Side-chain changes in a minibinder against Immunity protein 63 domain-containing protein

The target is Immunity protein 63 domain-containing protein from Lachnospiraceae.

Target sequence: MSESAALFRKGRYVTEKDLDIIINIFKDMKFVAGRKSELDEKDSGWVLSFVNDDWIKRWEGYYYQENGMDDNDHIIIYFYKNARDSFFEYIPSMKQYLPYYLLVDNMLRREKTLLEFLHRYFILFPEDVFWGDYFYTKDDIDKVYAKVPWNENWCYEDPKTF

Starting binder sequence: HRPLDPPAFLREVRSALDSASREFPGDGALQRLISHIRRQADGAEASGDSQDFAILYLLHARLLEAVEELERKRAQ

Predicted starting complex, target first:
Amino acid sequence: MSESAALFRKGRYVTEKDLDIIINIFKDMKFVAGRKSELDEKDSGWVLSFVNDDWIKRWEGYYYQENGMDDNDHIIIYFYKNARDSFFEYIPSMKQYLPYYLLVDNMLRREKTLLEFLHRYFILFPEDVFWGDYFYTKDDIDKVYAKVPWNENWCYEDPKTF
Amino acid sequence: HRPLDPPAFLREVRSALDSASREFPGDGALQRLISHIRRQADGAEASGDSQDFAILYLLHARLLEAVEELERKRAQ
Repeated sequence: MSESAALFRKGRYVTEKDLDIIINIFKDMKFVAGRKSELDEKDSGWVLSFVNDDWIKRWEGYYYQENGMDDNDHIIIYFYKNARDSFFEYIPSMKQYLPYYLLVDNMLRREKTLLEFLHRYFILFPEDVFWGDYFYTKDDIDKVYAKVPWNENWCYEDPKTF
Repeated sequence: HRPLDPPAFLREVRSALDSASREFPGDGALQRLISHIRRQADGAEASGDSQDFAILYLLHARLLEAVEELERKRAQ
């Protein structure tokens, strides 16, 4: 079982402009976007892999036995264009049911990459809410990001304890 | 170093995708992952681009991880 996580927003769904913004956030993190896939045949959205550029450059076309894959080097994200292909969840801070805007395939062992992404993401979308094991706001992410050393389990802990 | 043989690797990936799909047909998250990897495999085959194959290599590893996790949960 994967440890899926999600982003929620009030209002509109993912547009191609939003997708480009997110691709650029990952680019600033030195991650490249792989080939874009359609989520389904009903034009429901997109799927992208984001891969650490340094890993890509080091991979020499051989079977990977000794390099050890770092799960933080690769993250898969699903982007939803509309509500009919998403699930609704009650978001306490917004006092309403909202559909997924964005779904993370698996946050387990990707907590660092996810934190780096969300810190940058919330600069541009400060009203959005992240759903890990709890709901996390921009303020919650800012606290985690500022802490040295960073909390490796941040997305599994109650943000009231930050 | 053992170089990756693209045709053999593509067969390996597609076999793993088919196996995973048959074993867990009702797992929506896995089926979405499978669909994505199949499209990446088709794209890599068409392009022959080394970056596409590198990404496919990582996706294949993720598939194996996902299947292993589902098998572990079923055993519980």

All structures and binding effects here are computed, not measured, and may be mistaken.

R39V on the binder: predicted binding goes up against the starting design. Arg39, in helix 2, rests on target Ser37 and hydrogen bonds to the backbone of target Glu38. Valine keeps only the Ser37 contact. Binder Ala54 and Ile55 pick up target Ile56 and Gly34, respectively, while some packing further along helix 3 disappears. The shorter side chain may let the binder settle differently, though the contacts give no clear reason for the gain. This mutant becomes the running best.

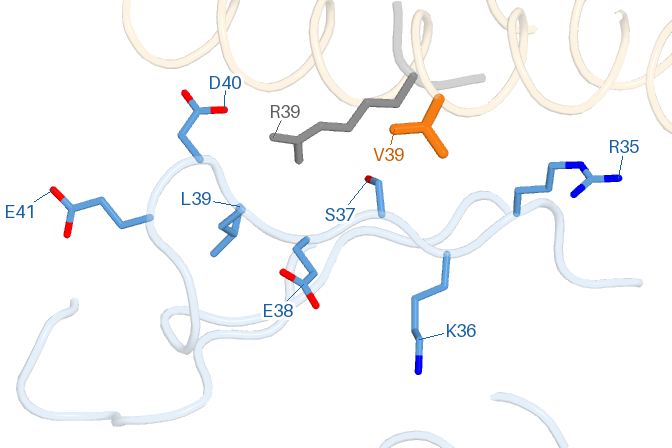
R39V beside target Ser37 and Glu38, with the old side chain gray, the new one orange and target residues blue. Here and below, any dashes link polar atoms that lie close in one sampled model; only those that persist from model to model count as bonds in the text.

Here's the takeaway for I55L: predicted binding deteriorates. Ile55, in binder helix 3, sits against target Gly34 and Val51, whereas leucine reaches only Val51. Both are hydrophobic and equal in size, so the position of the branch probably matters to the fit. Isoleucine stays.

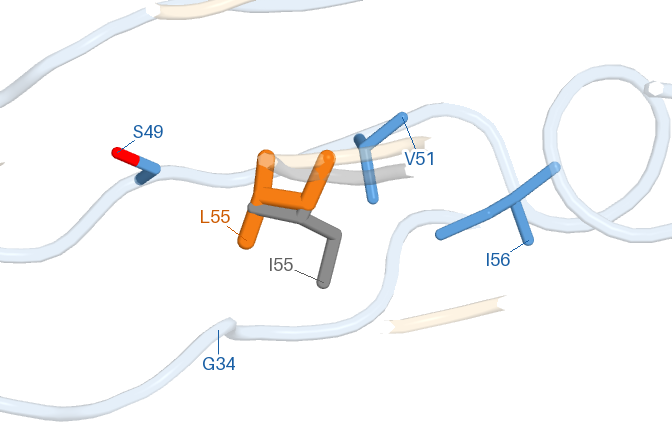
I55L with target Gly34, Ser49, Val51 and Ile56.

Modelling R2K suggests essentially unchanged binding to the target. In the binder's N-terminal loop, lysine gives up arginine's packing against target Tyr63 but keeps the backbone hydrogen bond to it. That packing seems to be worth little, and the change is not kept.

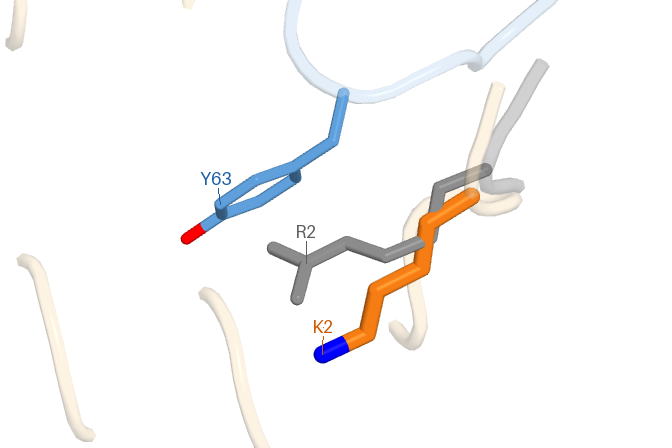
R2K next to target Tyr63.

With F53P, predicted binding comes out far weaker than for the running best. Proline still touches target Trp59, as phenylalanine does, but binder Tyr57 loses target Tyr64 and binder Glu65 loses its salt bridge to target Arg110. Proline restricts the backbone and lacks an amide hydrogen, so it may disturb helix 3, which carries all these binder residues. Phe53 stays.

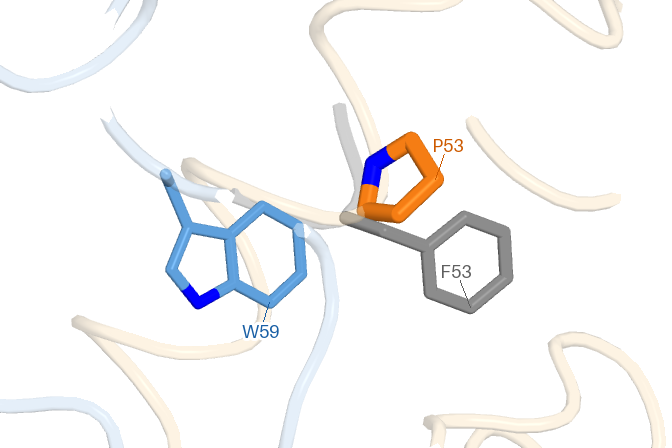
F53P against target Trp59.

Quick pass on S35K: it looks binding-neutral in the prediction. Ser35, in binder helix 2, has no stable partner, and lysine only grazes target Glu38, Asp40 and Glu41. The charges are complementary, but no salt bridge forms there, and the one from binder Glu65 to target Arg110 drops out. The running best stands.

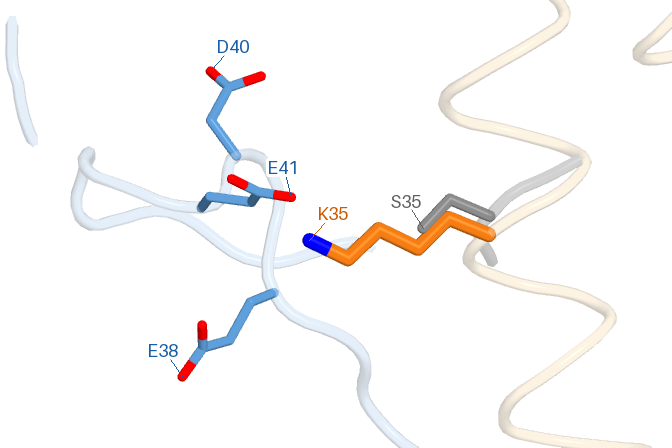
S35K near target Glu38, Asp40 and Glu41.

Mutant H1S is predicted to behave much like the running best. Histidine and serine both lie against target Tyr62, so the binder's first residue apparently has no need for a ring. His1 is retained.

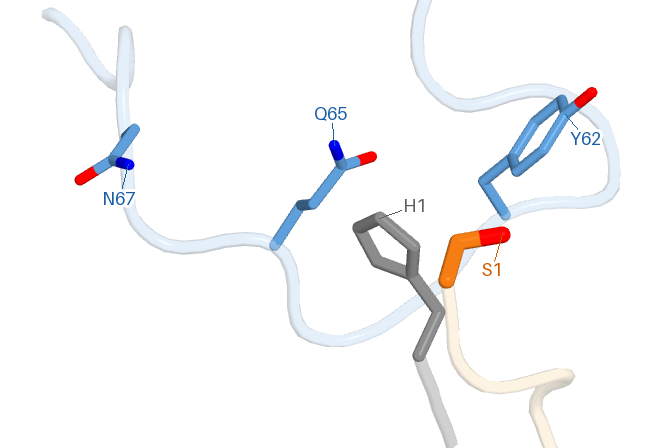
H1S with target Tyr62, Gln65 and Asn67.

D52I on the binder: predicted binding is sharply down against the running best. Asp52, in helix 3, forms a salt bridge with target Arg35, while isoleucine finds no lasting contact. Binder Ile55 also loses target Gly34, although binder Leu59 regains target His74. Removing the charge pair is the likeliest cause, and aspartate stays.

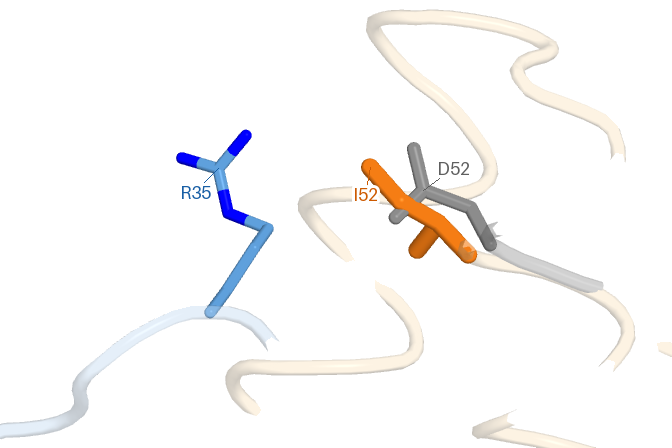
D52I beside target Arg35.

The takeaway for L59D is that predicted binding improves. Leu59, in binder helix 3, leans on target Ile76, and aspartate trades that for hydrogen bonds to target Ser49 and His74. Around it, binder His36 gains target Ile76, binder Arg62 gains target His74, and the backbone of binder Gly43 bonds to target Arg35. A short acceptor probably suits this spot because it satisfies a hydroxyl and an imidazole that leucine cannot bond with. The running best is now R39V/L59D.

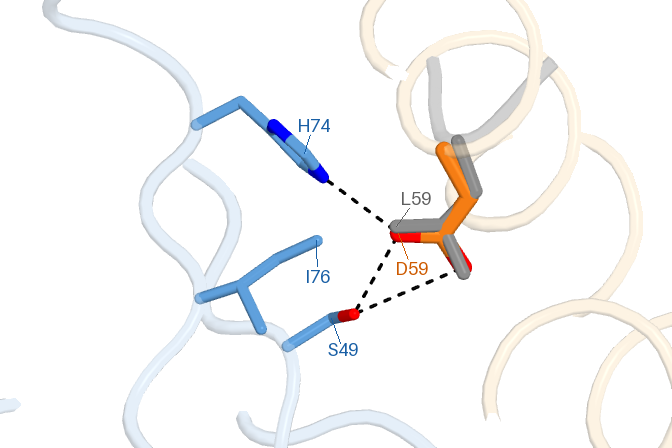
L59D with target Ser49, His74 and Ile76.

Modelling E12K suggests about the same binding. Glu12, in binder helix 1, only brushes target Tyr63, and lysine has no consistent contact. Binder Arg2 also stops packing against that tyrosine. The position seems too peripheral for a charge reversal to matter, and the change is set aside.

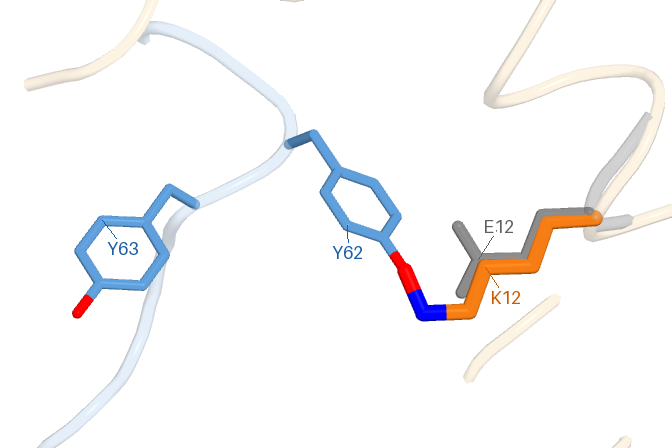
E12K near target Tyr62 and Tyr63.

With Y57L, computed binding comes out about equal to the running best. Tyr57, in binder helix 3, nestles among target Trp55, Trp59 and Tyr63. Leucine keeps these and adds target Tyr64, while binder Phe53 and Ala54 lose target Trp59 and Ile56, respectively. This aromatic patch appears to accept an aliphatic partner too, but with no net gain, tyrosine stays.

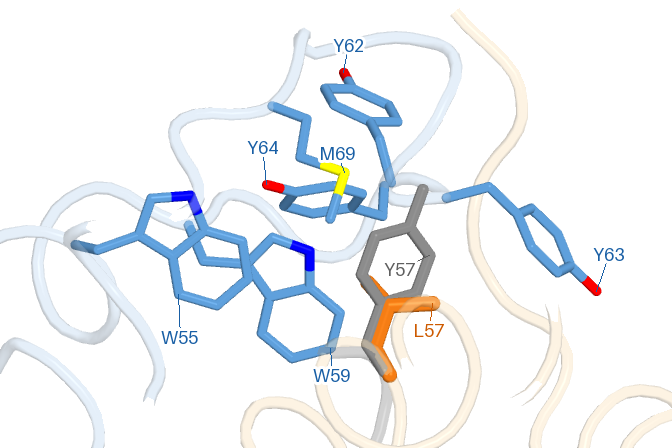
Y57L among target Trp55, Trp59, Tyr63 and Tyr64.

A quick pass on P3I shows no real predicted effect on binding. Either side chain in the binder's N-terminal loop lies on target Tyr62, so one nonpolar surface seems to stand in for the other. A new hydrogen bond from the backbone of binder Leu33 to target Tyr78 brings no evident benefit. Pro3 remains.

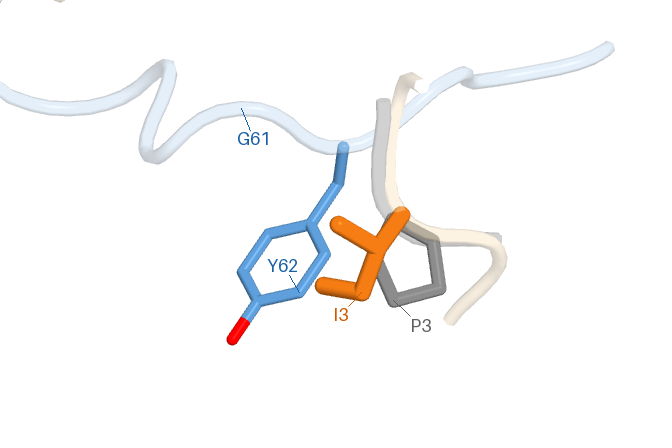
P3I beside target Gly61 and Tyr62.

Mutant R2W is modelled as roughly equivalent to the running best. Tryptophan settles on target Gly61, giving up both the packing and the backbone hydrogen bond that arginine makes with target Tyr63. The new contact may compensate, or this loop position may simply contribute little. The change is not carried forward.

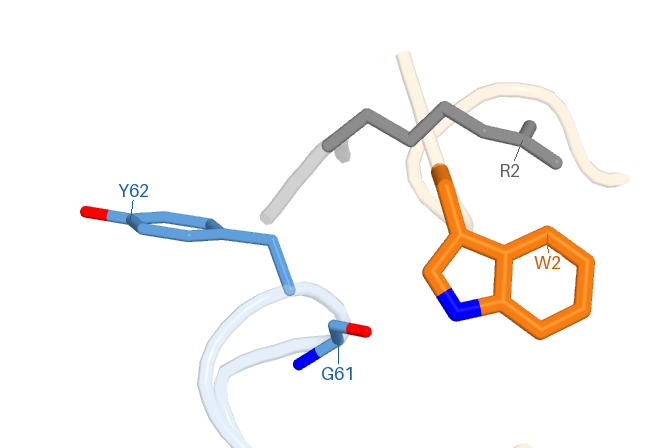
R2W near target Gly61 and Tyr62, with the old binder laid onto the new pose.

D59Y on the binder: predicted binding falls far below the running best. Tyrosine presses against target Ser49, His74 and Ile76 without making aspartate's hydrogen bonds. The binder's N-terminal region also rearranges around target Tyr62, and binder Arg2 and Leu4 lose their backbone bonds to target Tyr63 and Gly61. The ring plausibly costs both the local polar match and the wider fit. Asp59 stays.

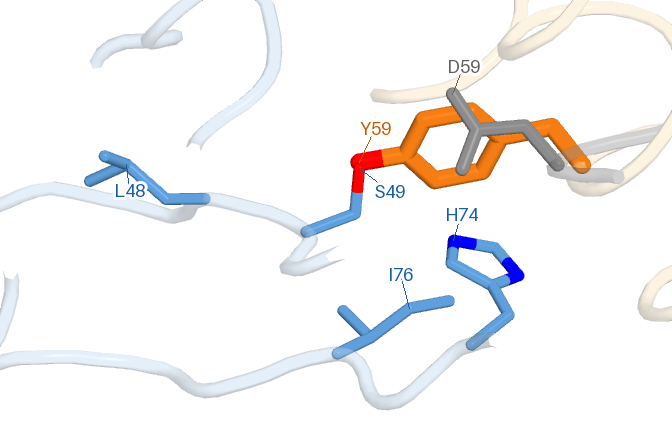
D59Y with target Leu48, Ser49, His74 and Ile76.

Here's the takeaway for R2E: predicted binding holds steady. Glutamate merely skims target Tyr62 and Tyr63, without arginine's backbone bond or packing. Taken with lysine and tryptophan, this suggests that neither charge nor size matters much at binder position 2. Arginine is left in place.

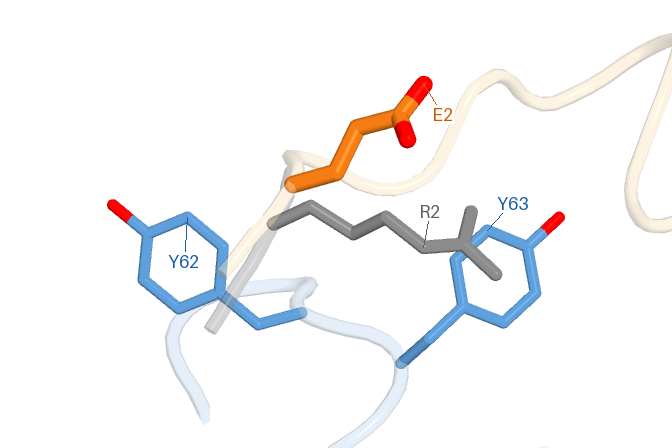
R2E near target Tyr62 and Tyr63.

Modelling E12Q points to little difference in binding. Glutamine removes the charge from this binder helix 1 position and, like glutamate, makes only glancing contact with target Tyr63. That again fits a site at the rim of the interface, and Glu12 stays.

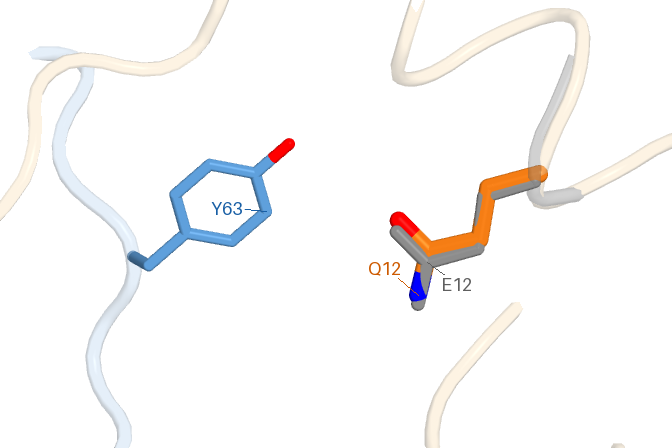
E12Q next to target Tyr63.

With I55W, expected binding comes out much weaker than for the running best. Tryptophan keeps target Gly34 and Val51 and spreads onto target Val32, Ala33, Ser49 and Phe50. However, binder His36 loses target Leu48 and its hydrogen bond to target Ser49, and binder Gly43 loses its bond to target Arg35. The bulky ring probably gains its contacts by nudging helix 2 out of place. Ile55 is kept.

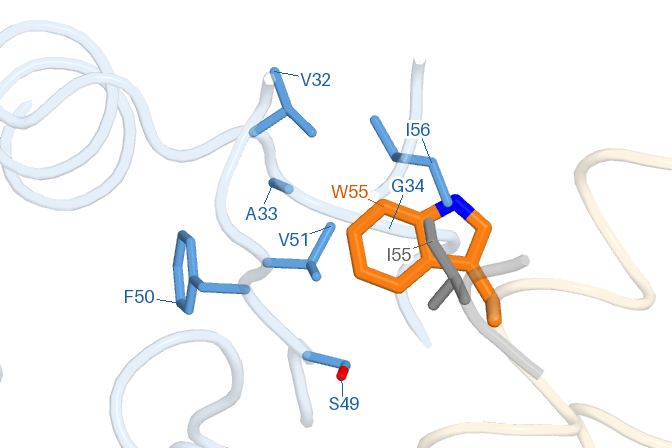
I55W against target Val32, Ala33, Gly34, Ser49, Phe50 and Val51.

Mutant E69N is predicted to bind about as well as the running best. Glu69, late in binder helix 3, packs and hydrogen bonds with target Met1 and Ser2, whereas asparagine hardly reaches target Glu3. Binder His36 and Gln40 meanwhile add contacts with target Ser37. These may offset the loss, or bonds to a presumably mobile chain end may count for little. The change is dropped.

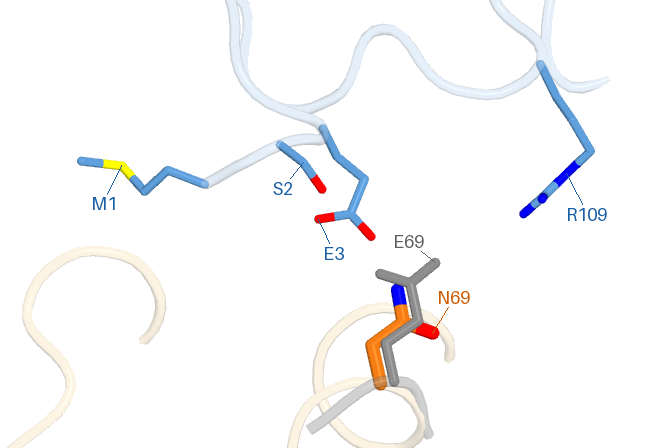
E69N with target Met1, Ser2, Glu3 and Arg109.

The best design overall is R39V/L59D, with a confidently modelled interface and far better predicted binding than the start.

Final binder sequence: HRPLDPPAFLREVRSALDSASREFPGDGALQRLISHIRVQADGAEASGDSQDFAILYLDHARLLEAVEELERKRAQ

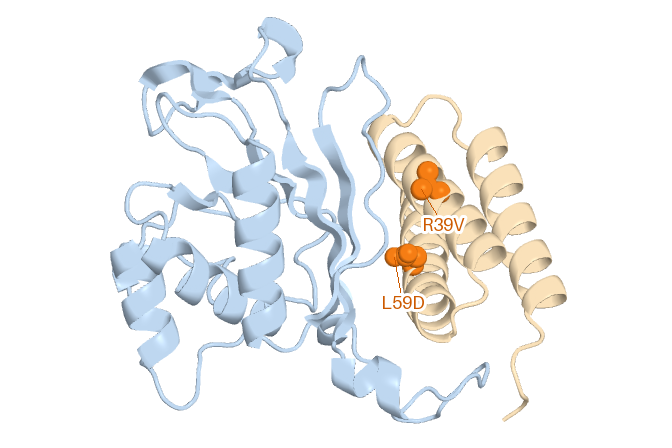
The whole final complex, with the target pale blue, the binder pale orange and the R39V/L59D side chains as orange spheres.

For this target, the predictions favor a binder anchored by helix 3. They favor an acid at binder position 52 to pair with target Arg35, and a small hydrogen bond acceptor, aspartate, at 59 for target Ser49 and His74. Binder position 55 does best with isoleucine against target Gly34 and Val51. The target's aromatic patch is met by phenylalanine at binder position 53 and either tyrosine or leucine at 57. In helix 2, valine is preferred to arginine at 39. Binder His36, Leu58, Arg62 and Glu65 also line the interface, though no mutant tests them directly.

Binder positions 1, 2, 3, 12, 35 and 69 tolerate the changes tried without benefiting. What the predictions argue against is proline at 53, a hydrophobic replacement for the acid at 52 or 59, and a differently branched or much larger side chain at 55, even when it touches more of the target.